Student: A proline in a loop of this bacterial DUF5678 domain-containing protein has three nanobody side chains gathered against it. How do swaps in the nanobody affect the fit, there and across the site?

The target is: MEKVSLEQAKRQYAGQWLAFLVTEETPTGELLGHLIAHNRDRKELHRELRKRKVTKAYVTFAGPVVKPGYVVIL

The starting nanobody is: EVQLVESGGGLVQPGGSLTLSCAASGFVSSFFWRAWYRQAPGKKRELVAGIDGRGYPEYMDSVKGRFTISRDNAKNSVYLQMNSLRAEDTAVYYCATRVQEGYNLYTVWGQGTLVTVSS

Here is the predicted structure of the unmutated complex.
């Protein structure tokens, strides 16, 4: 499985929860690895990870970039 | 649970040398970055040096050529060799590593070791 950056995965699956297996971190803090799973619903993502017995992966949301001067209600 | 313990700090004269060590208890993946930070009184904590899983180092400009970071994955340790020390290097030095625990990725910090460079 070819490595991708976490940033590439977030761009590809914007608006979804990702489970990303980190296999390398660059000196500038860029995370590289493999996208294990993704889902719009966080609970469904966790159900998939549990079913597949994935116990270690970085789970994060592929959310929008907040522009300067804007307020985002979270 | 991962804990980091720094050692090797102390009092040294300008131009002197010290070696800092940081040992991790518990599992720390060799894929992740290790770093040394420092904080002088009244200043913000700043990155001094980092080293990635491949052994590639990065340094802040003011320490390049004087400091060398290295890691020993078998001993779960990271080191900072500090040469040609200056008064400006006086600070508490902290080691840090990235840790993956379950589905989370976060940074663990040591308690710090004091380096004082003074005549």
């Amino acid at each position: 499985m070819e490595k991708v950056s976490l940033e590439q995965a977030k761009r590809q699956y914007a608006g979804q929860w990702l489970a990303f297996l980190v296999t390398e971190e660059t000196p500038t803090g860029e995370l590289l690895g493999h996208l294990i799973a993704h889902n719009r619903d966080r609970k469904e993502l966790h159900r998939e990870l549990r079913k597949r017995k994935v116990t270690k992966a970085y789970v994060t949301f592929a959310g929008p970039v907040v522009k300067p001067g804007y307020v985002v209600i979270l | 649970e991962v804990q980091l313990v720094e050692s090797g700090g102390g009092l040294v004269q300008p131009g002197g040398s010290l070696t800092l060590s940081c040992a991790a208890s518990g599992f720390v993946s060799s894929f992740f970055w290790r770093a040394w930070y420092r904080q002088a009184p009244g200043k913000k904590r700043e990155l001094v040096a980092g080293i990635d899983g491949r052994g590639y180092p990065e340094y802040m400009d003011s320490v390049k050529g004087r400091f060398t970071i290295s890691r020993d994955n078998a001993k779960n340790s990271v080191y900072l060799q500090m040469n040609s020390l200056r008064a400006e290097d006086t600070a508490v030095y902290y080691c840090a590593t990235r840790v993956q625990e379950g589905y989370n990725l976060y940074t663990v910090w040591g308690q710090g070791t004091l380096v004082t460079v003074s005549s």

Tutor: Every structure and outcome here is computed, not measured. Numbering runs sequentially along each chain, without an antibody scheme, which makes that target proline Pro27.

Student: The first round changes the binder's leucine 105 to threonine. The leucine, in CDR3, rests against the target's Leu31 and Tyr58.

Tutor: The modelled interaction gets weaker, and the variant has no reliable placement. Threonine is shorter and more polar, so it probably covers that hydrophobic patch less well.

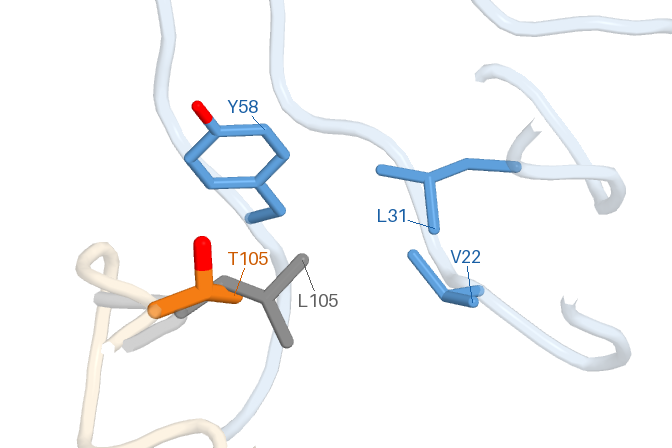
Leucine 105 (gray) to threonine (orange), overlaid on the earlier pose, with target Val22, Leu31 and Tyr58 in blue. Each close-up shows one of several predicted models, with close polar atoms joined by dashes; a bond that most other predictions lack is treated as absent in the text.

Student: What about glycine 102 to aspartate? The glycine makes a backbone-to-backbone hydrogen bond with target Ala57.

Tutor: That is predicted to diminish binding, and the pose becomes uncertain. CDR3 may need glycine's flexibility, or lack room for a side chain here.

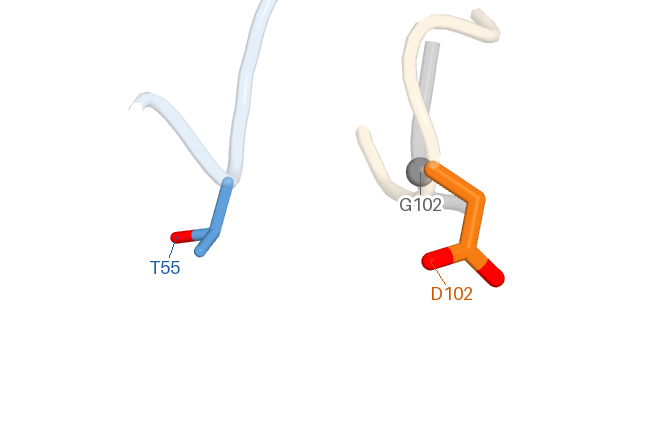
Glycine 102 to aspartate, beside target Thr55.

Student: In CDR2, the swap is tyrosine 56 to asparagine. The tyrosine only grazes target Pro27.

Tutor: The modelled interaction gets stronger, and this becomes the best design so far. Asparagine touches Pro27 just as lightly, so the contacts don't explain the gain.

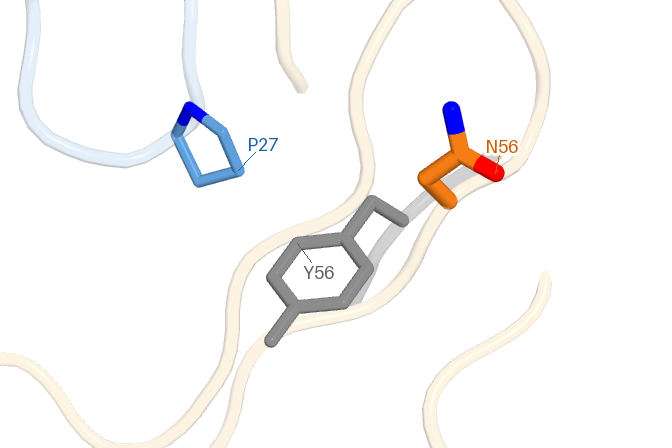
Tyrosine 56 to asparagine, near target Pro27.

Student: Building on that comes arginine 98 to histidine. This CDR3 arginine lies against target Glu25, forms a salt bridge with it, and hydrogen-bonds to the backbone of target Gly29.

Tutor: Predicted binding drops sharply, with no dependable pose. Histidine is shorter and mostly uncharged, so it likely cannot replace the salt bridge.

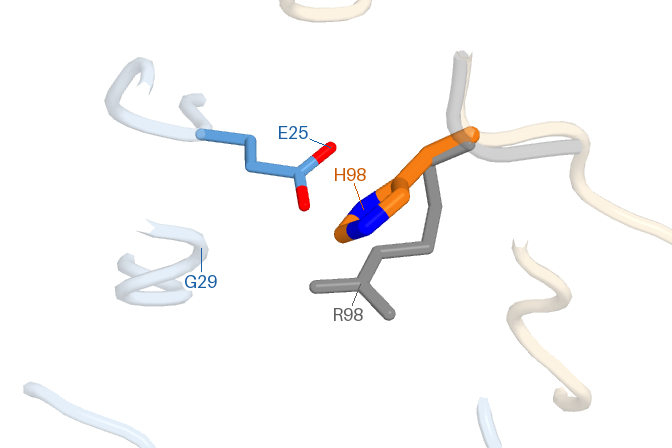
Arginine 98 to histidine, overlaid on the earlier pose, with target Glu25 and Gly29.

Student: How does tyrosine 103 to arginine fare? The tyrosine nestles among the target's His46, Leu49, Val54, Thr55 and Val59. It hydrogen-bonds to the Val54 backbone, and its own backbone pairs with that of Val59.

Tutor: The modelled interaction weakens, and the new contacts are uncertain. A flexible, charged side chain probably suits this partly hydrophobic pocket less than a flat ring does.

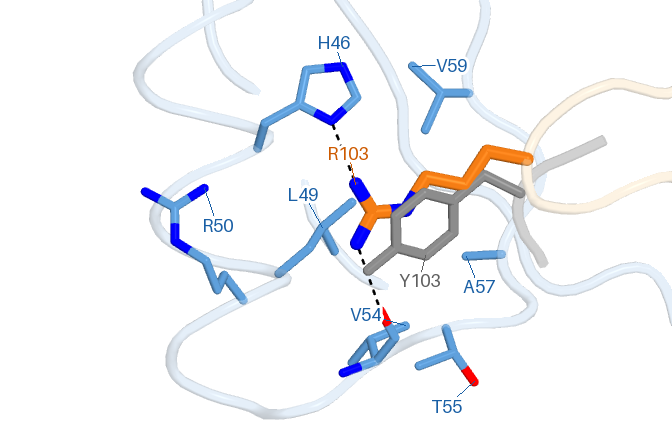
Tyrosine 103 to arginine, among target residues including His46, Leu49, Arg50 and Val59.

Student: Next is leucine 105 to valine, again at the contact with target Leu31 and Tyr58.

Tutor: It is predicted to diminish binding greatly, leaving no trustworthy pose. Hydrophobicity alone seems insufficient. Valine and threonine both branch close to the backbone, and both may lack leucine's reach.

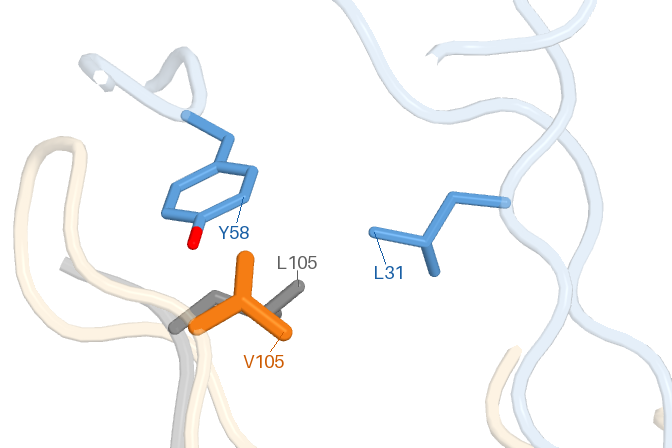
Leucine 105 to valine, overlaid on the earlier pose, with target Leu31 and Tyr58.

Student: And glutamine 100 to phenylalanine? In the best design so far, the glutamine just brushes target Lys56, Ala57 and Tyr58.

Tutor: The computed interaction gets weaker, and the binder cannot be placed with confidence. Such light contacts explain little, though a bulky ring may crowd the loop.

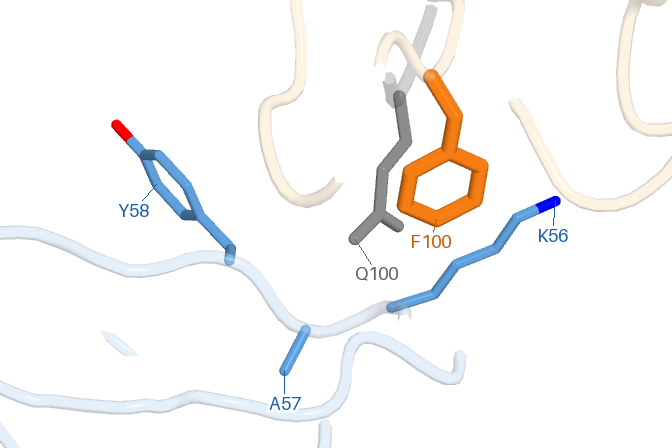
Glutamine 100 to phenylalanine, overlaid on the earlier pose, with target Lys56, Ala57 and Tyr58.

Student: This round takes aspartate 52 to tyrosine. The CDR2 aspartate touches target Pro27 and sits near the like-charged target Glu24.

Tutor: Predicted binding is about the same, so aspartate stays. Tyrosine lies against target Thr26 and Pro27. Elsewhere, binder Gln100 gains a hydrogen bond to the target's Val22 backbone, while binder Phe32 loses its packing against Glu25. The gains and losses may cancel.

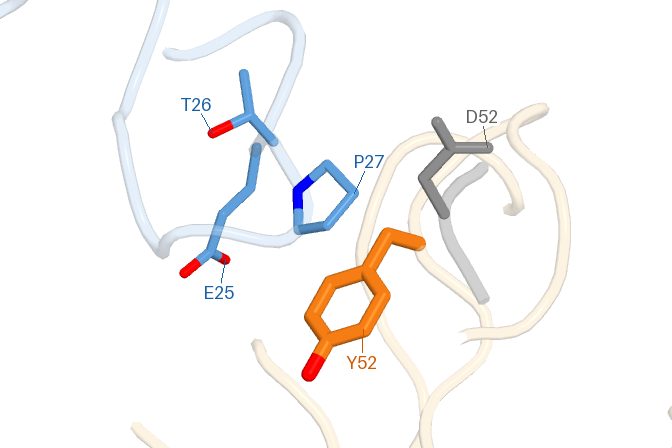
Aspartate 52 to tyrosine, with target Glu25, Thr26 and Pro27.

Student: What happens with arginine 98 to threonine, where the arginine holds target Glu25 and Gly29?

Tutor: The modelled interaction gets much weaker, with no settled pose. A small, neutral side chain probably cannot span those two partners.

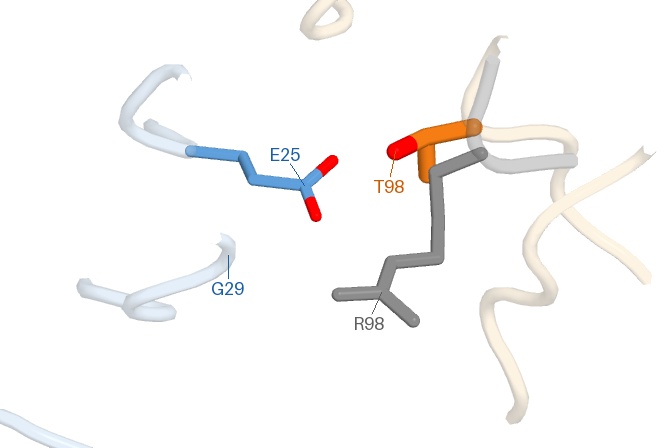
Arginine 98 to threonine, overlaid on the earlier pose, with target Glu25 and Gly29.

Student: And arginine 98 to asparagine, starting from those same contacts?

Tutor: This too is predicted to diminish binding steeply, and the placement is unreliable. Asparagine can donate hydrogen bonds, but all three replacements lack arginine's length and steady positive charge, which suggests that polarity is not enough.

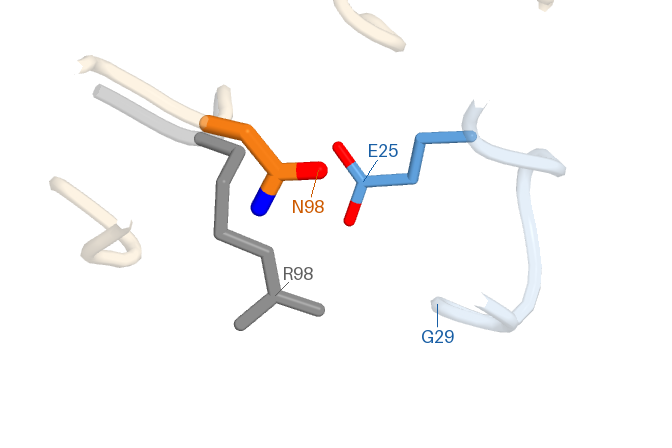
Arginine 98 to asparagine, overlaid on the earlier pose, with target Glu25 and Gly29.

Student: Then comes tyrosine 103 to leucine, in the pocket lined by target His46, Leu49 and Val59.

Tutor: The interaction is modelled as weaker, without a clear pose. Leucine is hydrophobic, but has neither the broad ring nor a hydroxyl to offer the target's Val54 backbone. Either loss could matter.

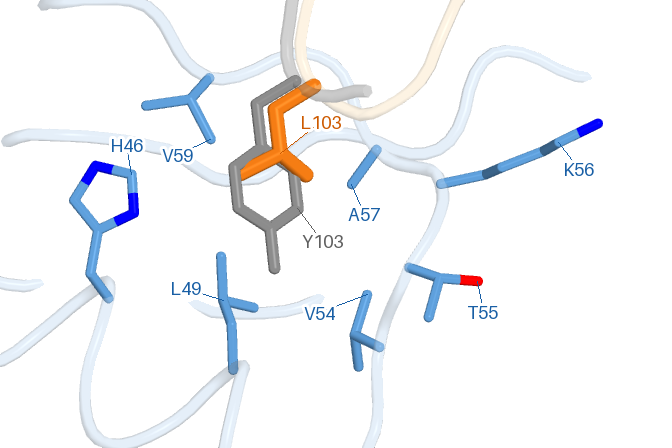
Tyrosine 103 to leucine, with target residues including His46, Leu49, Val54 and Val59.

Student: What does tyrosine 103 to methionine do in that same pocket?

Tutor: Expected binding diminishes, and the contacts are again in doubt. With arginine, leucine and methionine all falling short, the pocket seems to prefer tyrosine's combination of shape and hydrogen bonding.

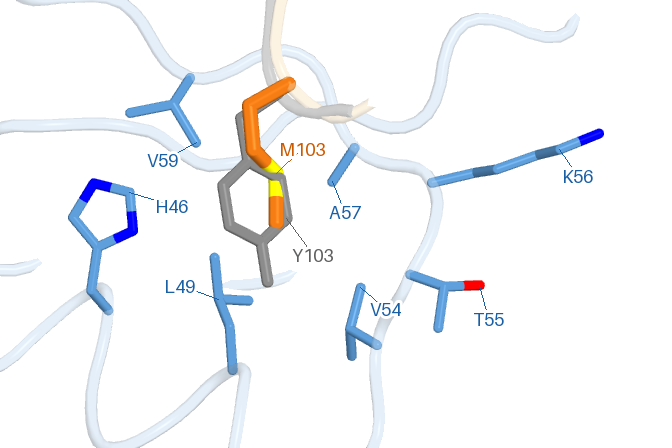
Tyrosine 103 to methionine, with target residues including His46, Leu49, Val54 and Val59.

Student: Now it is glycine 102 to leucine. In the best design so far, the glycine skims target Thr55, Lys56 and Ala57.

Tutor: The modelled interaction gets far weaker, and no convincing pose emerges. As with aspartate, a side chain may crowd the target or distort the loop beside binder Tyr103.

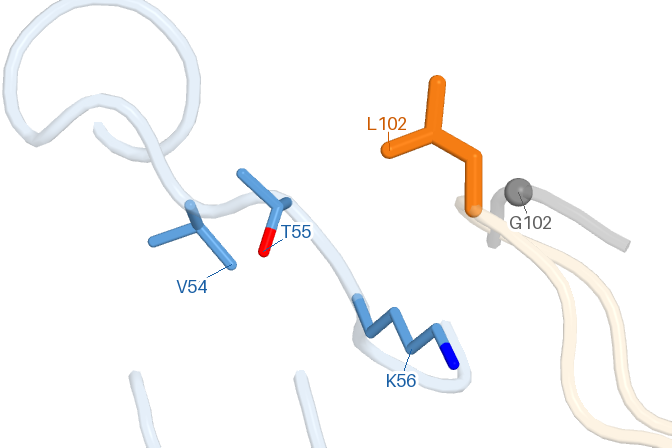
Glycine 102 to leucine, beside target Val54, Thr55 and Lys56.

Student: How about proline 57 to alanine? This CDR2 proline has no consistent contact with the target.

Tutor: The swap is predicted to boost binding, so it joins Asn56 in the best design so far. Alanine lightly touches target Pro27, and the binder's neighbouring Glu58 now rests against target Thr28. Removing proline's backbone constraint may let CDR2 settle closer.

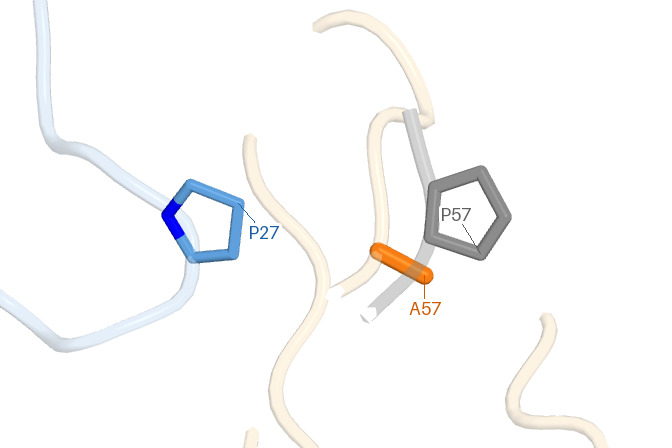
Proline 57 to alanine, near target Pro27.

Student: In CDR1, the swap is phenylalanine 32 to arginine. The ring makes only glancing contact with target Val22 and Glu25.

Tutor: The modelled interaction gets much stronger, and the swap is kept. Arg32 forms a salt bridge with Glu25. The binder's Phe31 also gains packing against Glu25, and its Arg98 against target Gly29. A second positive partner for the glutamate probably contributes more than a loosely placed ring.

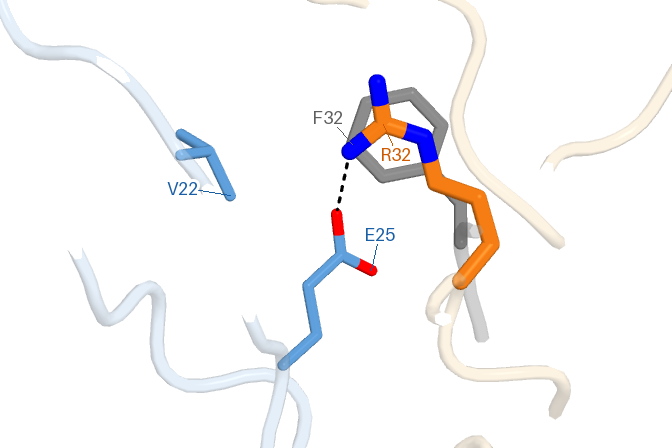
Phenylalanine 32 to arginine, with target Val22 and Glu25.

Student: What of tryptophan 33 to alanine? The tryptophan covers target Glu25, Pro27, Thr28 and Gly29 and hydrogen-bonds to the Pro27 backbone, while its own backbone bonds to Glu25.

Tutor: Predicted binding hardly changes, and tryptophan stays. Alanine keeps only the backbone bond to Glu25, while binder Leu47 gains contact with target Thr28. That may compensate, or the ring may contribute less than its contacts suggest.

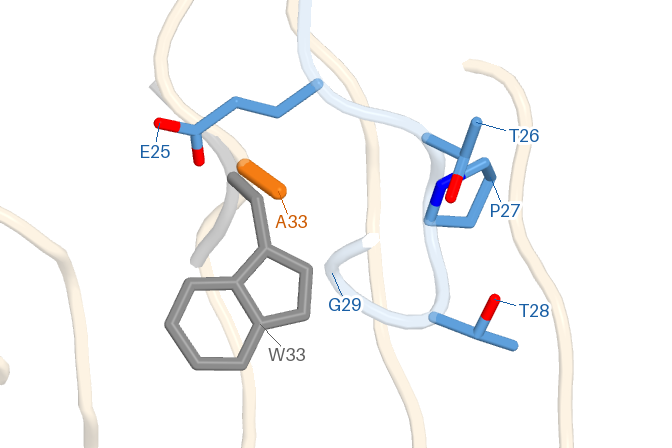
Tryptophan 33 to alanine, with target Glu25 through Gly29.

Student: Which design comes out best overall?

Tutor: The one combining tyrosine 56 to asparagine, proline 57 to alanine and phenylalanine 32 to arginine. Its interface is confidently modelled, and its predicted binding is far stronger than the starting design's.

Its sequence is: EVQLVESGGGLVQPGGSLTLSCAASGFVSSFRWRAWYRQAPGKKRELVAGIDGRGNAEYMDSVKGRFTISRDNAKNSVYLQMNSLRAEDTAVYYCATRVQEGYNLYTVWGQGTLVTVSS

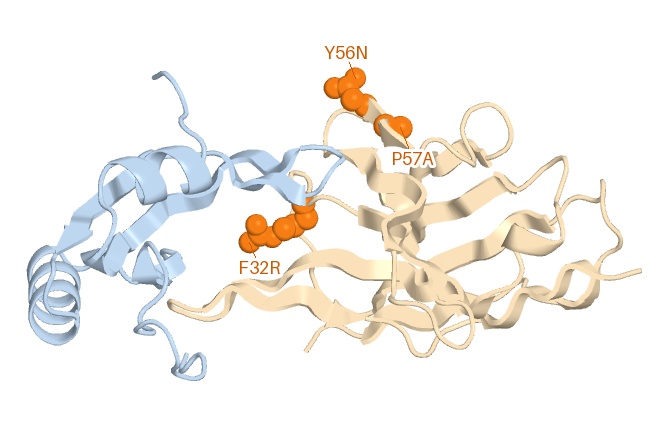
The final complex, with the target pale blue, the binder pale orange and the side chains that differ from the start as orange spheres.

Student: So what does this target want from a binder?

Tutor: The predictions favor long, positive side chains around target Glu25, supplied by binder Arg32 and Arg98. In CDR3, they also favor Tyr103 in the pocket by target His46, Leu49 and Val59, Leu105 reaching target Leu31 and Tyr58, and glycine at 102. Near target Pro27, they prefer binder Asn56 and Ala57, and tolerate tyrosine at 52 or alanine at 33. They argue against shorter, neutral residues at 98, short branched ones at 105, losing the tyrosine at 103, and adding bulk at 100 or 102.